User: Which surface does this nanobody cover on its target, an ABM domain-containing protein from Rhodopseudomonas?

Target: METDQARAIHLKLRCRGPDGQDLIDYLREAAPFYQELPGVTIRLLRNVERPGEFVEIVEYATREAFDADQIRIAEDQQMLKLLGRWRALLTDPPVVEHYEDISTSIG

Starting nanobody: QVQLVESGGGLVQAGDSLRLSCAASGRTSSISLMGWFRQAPGKERERVASITSSGRRTDYADSVKGRFTISRDNAKRTLYLQMNTLKPEDTAVYYCAAFYGYEWTYWGQGTQVTVSS

Computed backbone of the complex, before any changes:
Amino acid sequence: METDQARAIHLKLRCRGPDGQDLIDYLREAAPFYQELPGVTIRLLRNVERPGEFVEIVEYATREAFDADQIRIAEDQQMLKLLGRWRALLTDPPVVEHYEDISTSIG
Amino acid sequence: QVQLVESGGGLVQAGDSLRLSCAASGRTSSISLMGWFRQAPGKERERVASITSSGRRTDYADSVKGRFTISRDNAKRTLYLQMNTLKPEDTAVYYCAAFYGYEWTYWGQGTQVTVSS
């Protein structure tokens, strides 16, 4: 049975250049576009001990938002151009992990 | 961690139908999107069709709309491509792929489809 479970994707990023400023500048431009898709929210966390490393967190309010964004990431031409720029900012492929939000299981 | 194996390719005549299958194994529960790609000699690989794990959303390349149908059977962990009204320009190696992370991470080894006039 399909559930309407909230989800998150964590993208562990290692950036070119000092402090990852180019990634910050990129997301200032791109995150509003990402968030035009309903139910998508972007968070960015910087590693305090390794400032060129980040976790980009994409939060999805529903499974439907997640599925729609998976299609957009895979097939939308504007998104594909943006992701090409994004990948060029990284020294390595991102480490990608998918999560379900199970906070209700702990009260 | 996901393995994909295609089958069902072959030599057919223009106008014929053919159904490709892709058996998926491993940790498939994390996969939200699968698809079929093809590559003809000397050309870039192109997406043919894609489908979400729920089956509710599909997408097709313009060149195959109305002729090809992607589907899946989650109980059998199998992805299908029904190809009707085949044309010589559909000749290619067809690949099953699964999207994970921010790219098409998992690929099968491909199955050859050859359409003669």

Reply: It covers a largely helical face. The target's Phe66, Ile71, Ile73 and Ala74 offer nonpolar surface between charged Arg63 and Glu75, while the binder's CDR3 loop reaches toward target Leu11, Leu83, Arg87 and His98. Every structure and outcome here is a computational prediction, with no assay behind it. Residues are numbered sequentially along each chain, not by an antibody scheme.

User: The binder's Tyr100, in CDR3, rests against target His98. Tyr100→Lys would impair recognition. True?

Reply: Not true; predicted recognition stays steady. The lysine only grazes target Val96, and binder Tyr102 trades its contacts with target Leu11, Ile73 and Leu83 for Pro94 and Val96. A ring at position 100 seems dispensable. The starting design remains the parent, the best so far, on which the next replacement is made.

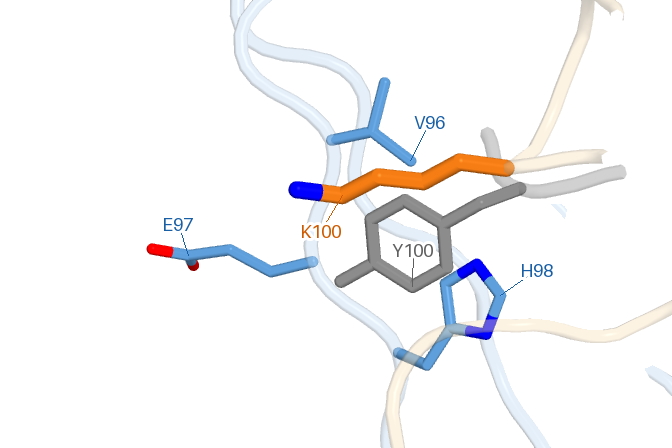
Tyr100→Lys near target Val96, Glu97 and His98, with the old side chain gray, the new one orange and target residues blue. Dashes in these pictures mark polar contacts in a single prediction; only those that persist from model to model count as bonds in the text.

User: Trp104 in CDR3 just brushes target Ala74. How do you rate Trp104→Ile for binding?

Reply: Harmful, most likely. Isoleucine finds no lasting contact, and binder Phe99 loses its packing on target Ile73. The large indole may support the loop from behind. The parent stays.

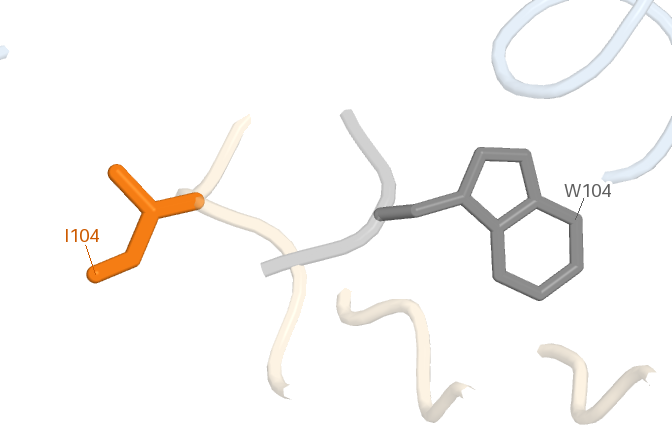
Trp104→Ile, with no target residue near enough to draw.

User: At that same lightly touching tryptophan, is Trp104→Leu worth pursuing?

Reply: No, it is predicted to bind worse, so tryptophan stays. Leucine also makes no steady contact, and binder Phe99 again parts from target Ile73. Two smaller aliphatic side chains giving the same result suggests that the ring helps position CDR3.

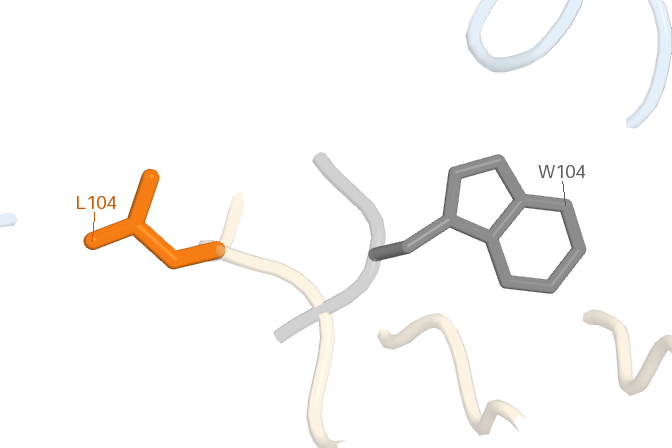
Trp104→Leu, with no target residue close enough to show.

User: Arg57 in CDR2 lies against target Ala68 and Ile71. Would Arg57→Ser impair recognition?

Reply: No, modelled recognition holds about level. Serine barely reaches Ile71, so the arginine's packing and charge apparently add little. The parent is unchanged.

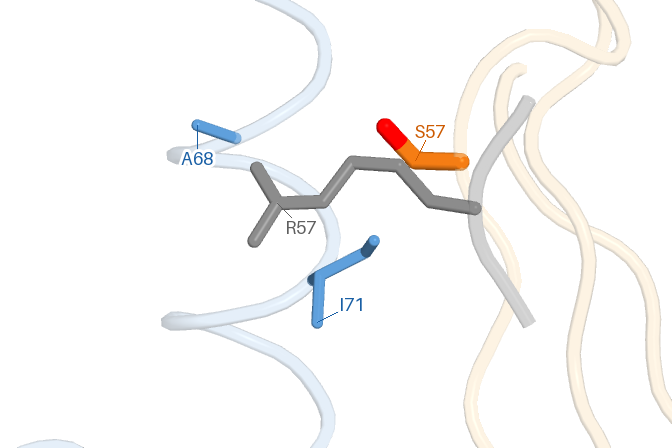
Arg57→Ser beside target Ala68 and Ile71.

User: Phe99 in CDR3 packs against target Gln70, Ile73 and Ala74. Rate Phe99→Ser.

Reply: Probably harmful. The prediction no longer settles on a reliable pose, so there are no new contacts to describe. A small polar side chain presumably leaves this mostly nonpolar patch uncovered. Phenylalanine stays.

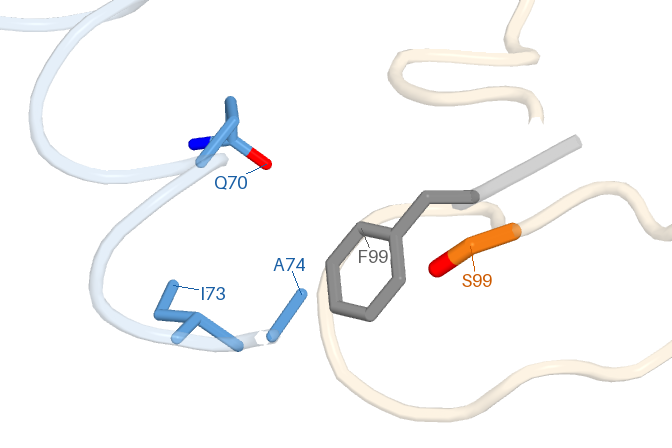
Phe99→Ser with target Gln70, Ile73 and Ala74.

User: Glu103 in CDR3 makes glancing contact with target Arg87. Is Glu103→Gln worth pursuing?

Reply: Not for binding, which is predicted to be about the same. Glutamine has no stable partner on the target, and removing a charge so loosely engaged seems to cost little. The parent keeps glutamate.

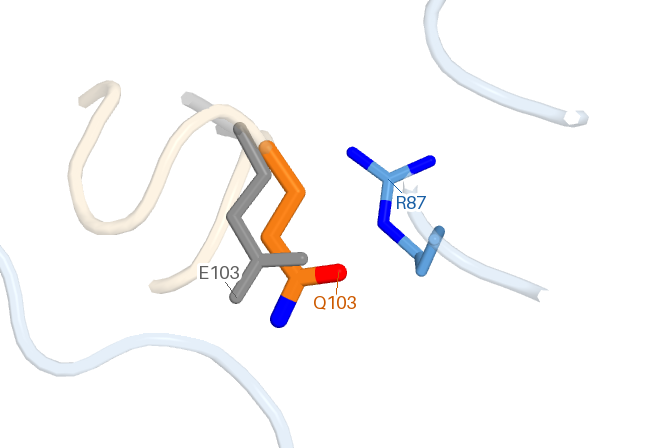
Glu103→Gln near target Arg87.

User: Tyr102 in CDR3 packs on target Ile9, Leu11, Ile73 and Leu83, and its backbone hydrogen-bonds to Arg87. Tyr102→Arg would impair recognition. True?

Reply: Not true; recognition is predicted to improve. Arginine keeps all of those but Ile9, adds packing on target Trp86 and forms a salt bridge with Glu56. Its long hydrocarbon stem probably suits the nonpolar pocket while its charged tip finds a partner. Elsewhere, binder Ser32 moves from target Phe66 to Asp67. This design becomes the parent.

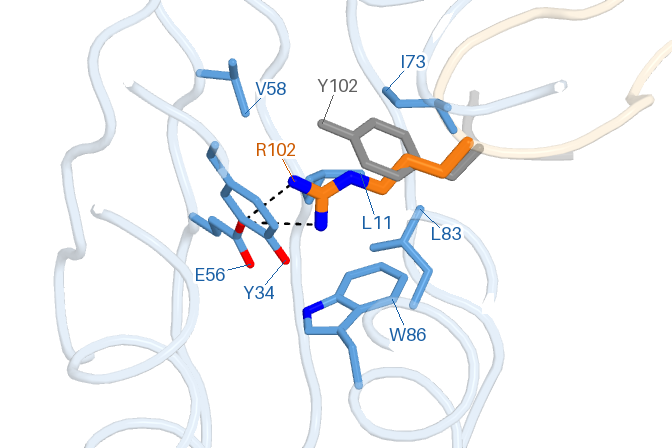
Tyr102→Arg among target Leu11, Glu56, Ile73, Leu83 and Trp86.

User: In this parent, Phe99 still covers target Gln70, Ile73 and Ala74. How does Phe99→Ala rate?

Reply: Very harmful, by the prediction, and no dependable pose emerges. Alanine is nonpolar yet fares badly, as serine did, so the patch probably needs the ring's bulk. The parent stands.

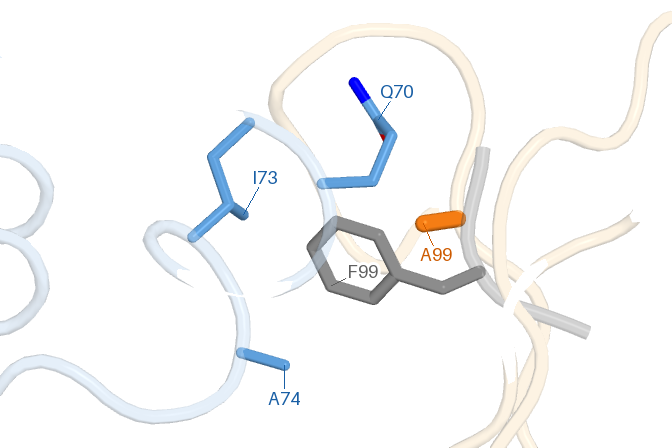
Phe99→Ala with target Gln70, Ile73 and Ala74.

User: Ser32 in CDR1 hydrogen-bonds to target Asp67 and packs on it and Gln70. Is Ser32→Arg worth pursuing?

Reply: No, it is expected to bind far worse. Arginine lies on target Gln70 and Ile71 without pairing with Asp67. The pose shifts, separating binder Ser50 from target Glu75 and binder Thr52 from target Ile71. The site likely lacks room for so long a side chain, and serine stays.

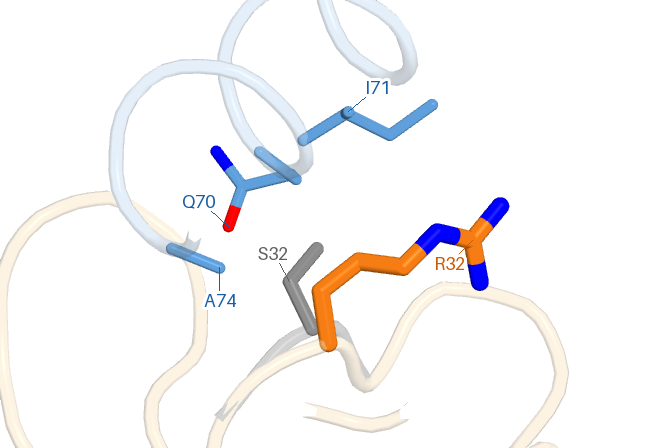
Ser32→Arg near target Gln70, Ile71 and Ala74, with the old binder overlaid on the new pose.

User: Leu33 in CDR1 now only skims target Ala74 and Glu75. Would Leu33→Ile impair recognition?

Reply: No, computed recognition stays steady. Isoleucine packs on target Ile71 and Glu75, but the closer contact brings no clear gain. Either hydrophobic isomer seems to serve, and the parent keeps leucine.

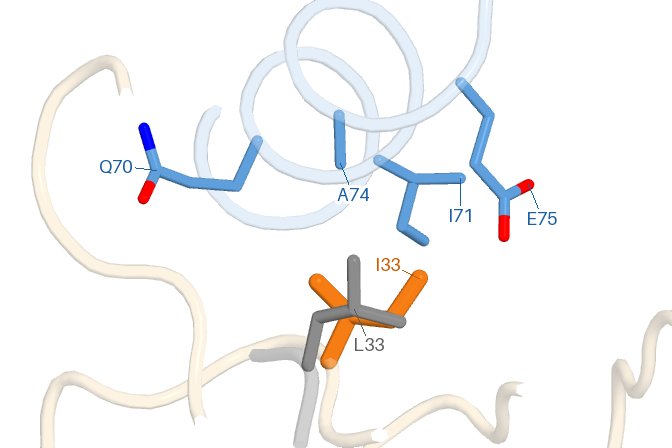
Leu33→Ile beside target Gln70, Ile71, Ala74 and Glu75.

User: Ser50 in CDR2 hydrogen-bonds to target Glu75. Rate Ser50→His.

Reply: Beneficial, most likely. Histidine preserves the hydrogen bond and also packs against Glu75. Its ring probably fills space that serine leaves open while still offering a donor to the carboxylate. This is the new parent.

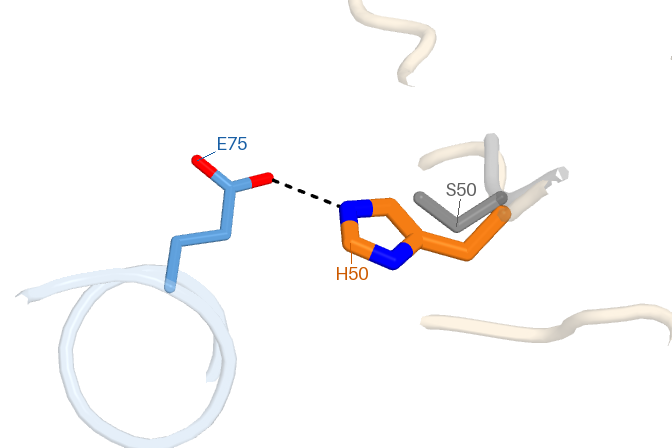
Ser50→His next to target Glu75.

User: Tyr100 now packs on target Val96 and His98. Is Tyr100→Phe worth pursuing?

Reply: No, the model has it binding worse. Phenylalanine keeps both contacts, but the backbone of binder Gly101 loses a hydrogen bond to target His98. Since lysine was tolerated earlier, a wholly nonpolar side chain may sit poorly here. The parent stays.

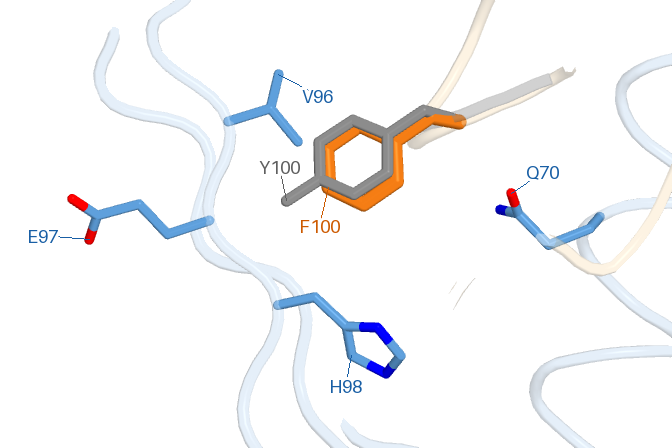
Tyr100→Phe near target Gln70, Val96, Glu97 and His98.

User: Ser30 in CDR1 touches target His98, Asp59 in CDR2 has no steady contact, and Tyr100 packs on target Val96 and His98. Together, Ser30→Gln, Asp59→Ser and Tyr100→Asp would impair recognition. True?

Reply: Not true; predicted recognition improves. Gln30 packs on His98 and hydrogen-bonds with it, and the Asp100 backbone bonds to it too. Ser59 hydrogen-bonds to target Glu75, replacing an acid that sat close to that like charge in the starting design. The pose shifts, bringing binder Ser32 onto target Phe66 and into a hydrogen bond with Gln70. Better polar pairing is a plausible reason, though no single replacement can take the credit. All three carry forward into the new parent.

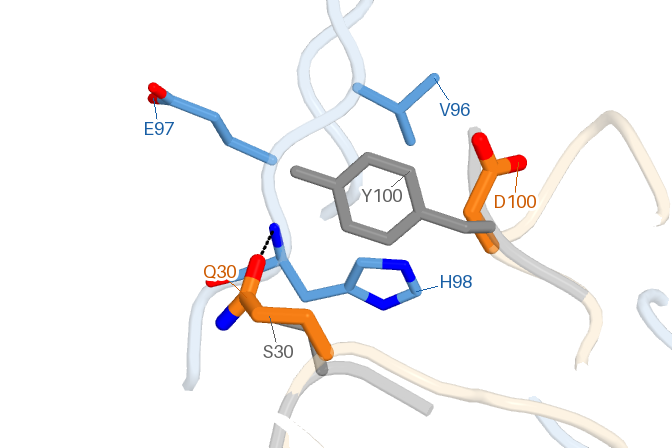
Ser30→Gln and Tyr100→Asp near target Val96, Glu97 and His98, with the old binder overlaid on the new pose.

User: Thr52 in CDR2 sits against target Asp67 and Ile71. What is your rating of Thr52→His?

Reply: Most likely very harmful. Histidine touches the same residues, but hydrogen bonds vanish between binder Gln30 and target His98, binder Ser53 and target Arg63, and binder Ser54 and target Asp67. New bonds elsewhere do not compensate. The larger ring may pry its neighbors away from the helix, so threonine stays.

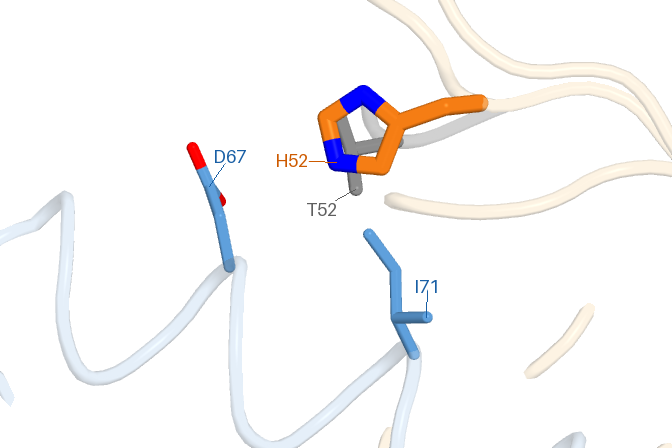
Thr52→His against target Asp67 and Ile71.

User: Ser32 contacts target Phe66 and Gln70. In CDR2, Ser53 hydrogen-bonds to target Arg63, and Arg56 forms a salt bridge with target Asp67 while lying near Arg63's like charge. Is combining Ser32→Leu, Ser53→Gln and Arg56→Gln worth pursuing?

Reply: No, predicted binding is far worse. Leu32 packs on target Gln70 and His98 but lacks serine's hydrogen bond, Gln53 bonds to target Arg7 instead, and Gln56 hardly touches Asp67. Binder Gln30 and Asp100 also lose bonds to His98. The polar network seems to unravel, though the blame cannot be divided. The parent stands.

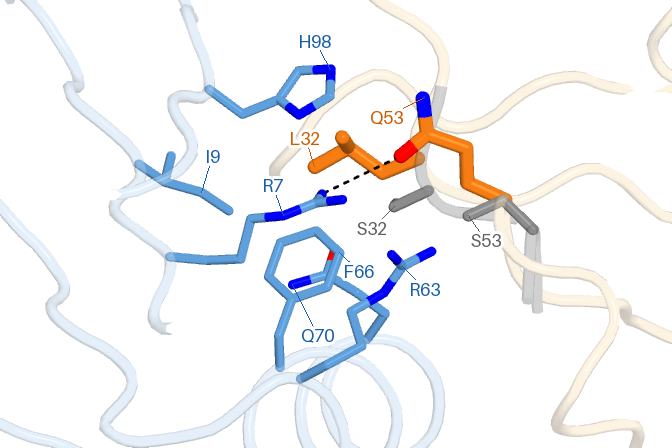
Ser32→Leu and Ser53→Gln among target Arg7, Arg63, Phe66, Gln70 and His98.

User: Take Ser53 alone, with its hydrogen bond to target Arg63. Would Ser53→Asn impair recognition?

Reply: No, it is expected to hold steady. Asparagine only brushes Arg63, which suggests that this hydrogen bond contributes little by itself. The parent keeps serine.

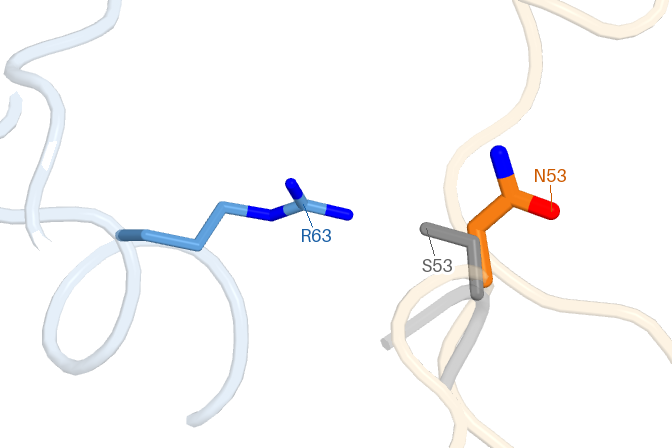
Ser53→Asn near target Arg63.

User: In the current pose, Arg102 packs on target Leu11 and Trp86, with its backbone bonded to Arg87. Rate Arg102→Ile.

Reply: Neutral, most likely. Isoleucine packs on target Leu83 and Trp86 and keeps the backbone bond. This parent already lacks the salt bridge to target Glu56, so nonpolar packing and the backbone probably matter more here than charge. Arginine stays.

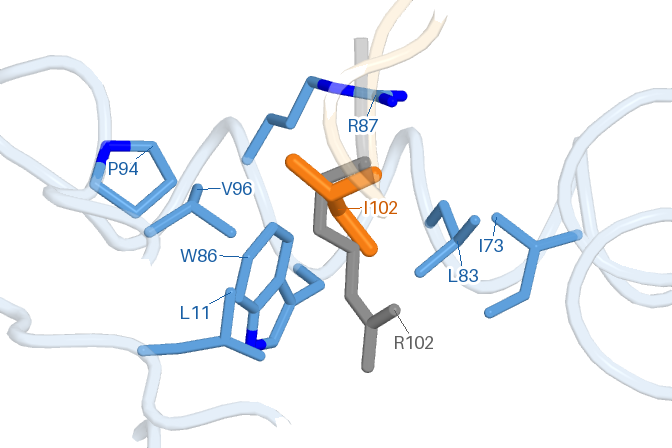
Arg102→Ile among target Leu11, Ile73, Leu83, Trp86 and Arg87.

User: In CDR3, Gly101 grazes target Gln70, Ile73 and His98, Arg102 sits as just described, and Glu103 now forms a salt bridge with target Arg87. Is Gly101→Ala with Arg102→Lys and Glu103→Ser worth pursuing?

Reply: No, it is modelled to bind far worse. Ala101 packs on target Ile9 and Val96, and Lys102 packs on Leu11, Leu83 and Trp86 and pairs with Glu56. However, the links from positions 102 and 103 to Arg87 disappear, as does the bond from binder Asp100 to target His98. Losing glycine's flexibility or the grip on Arg87 could be responsible, but the effects are not separated. The parent stays.

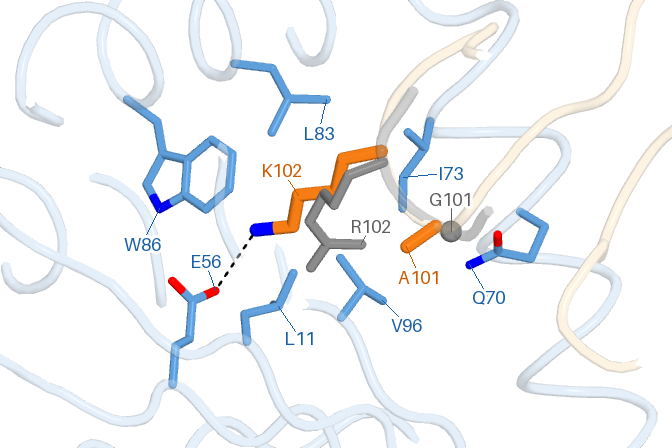
Gly101→Ala and Arg102→Lys near target Leu11, Glu56, Leu83, Trp86 and Val96.

User: Ser32 contacts target Phe66 and Gln70, Phe99 packs on target Ile73 and Ala74, and Glu103 pairs with target Arg87. Together, Ser32→Asn, Phe99→Tyr and Glu103→Ile would impair recognition. True?

Reply: True, predicted recognition is severely impaired. No trustworthy pose appears, so contacts cannot explain the result. Positions 32 and 99 were both sensitive to single replacements, but any of the three could contribute. The parent is retained.

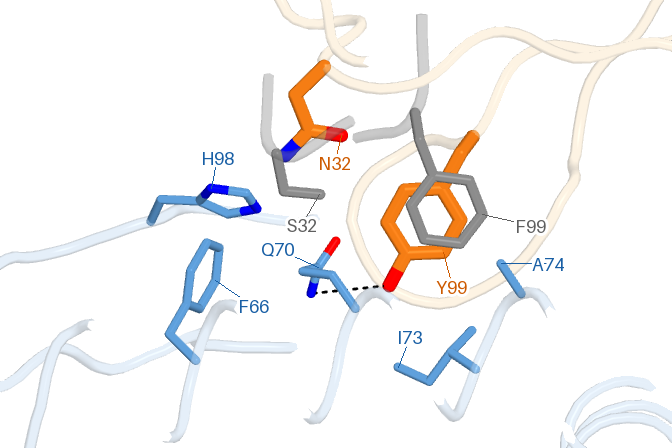
Ser32→Asn and Phe99→Tyr with target Phe66, Gln70, Ile73, Ala74 and His98.

User: Which design is best overall?

Reply: The current parent, carrying Ser30→Gln, Ser50→His, Asp59→Ser, Tyr100→Asp and Tyr102→Arg. It is predicted to bind far better than the start, with a confidently modelled interface.

Final nanobody: QVQLVESGGGLVQAGDSLRLSCAASGRTSQISLMGWFRQAPGKERERVAHITSSGRRTSYADSVKGRFTISRDNAKRTLYLQMNTLKPEDTAVYYCAAFDGREWTYWGQGTQVTVSS

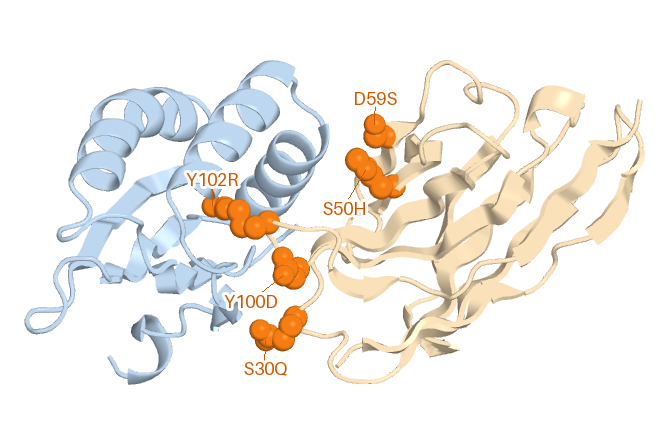
The whole final complex, with the target pale blue, the binder pale orange and side chains that differ from the start as orange spheres.

User: What does this target want from a binder?

Reply: The predictions favor phenylalanine at binder position 99 over target Ile73 and Ala74, with Trp104 apparently supporting it. Position 102 suits a side chain with enough hydrocarbon to pack on target Trp86, arginine or isoleucine, and a backbone bond to Arg87.

Around that core, they favor polar partners: binder His50 for target Glu75 and, as a set, binder Ser59 for Glu75 with Gln30 and Asp100 for target His98. Small residues, Ser32 and Thr52, fit best against the helix, while positions 33, 53 and 57 each tolerate the single replacement tried.

They argue against shrinking binder positions 99 or 104, adding bulk at 32 or 52, putting phenylalanine at 100, and combined changes that loosen the hold on target His98 or Arg87.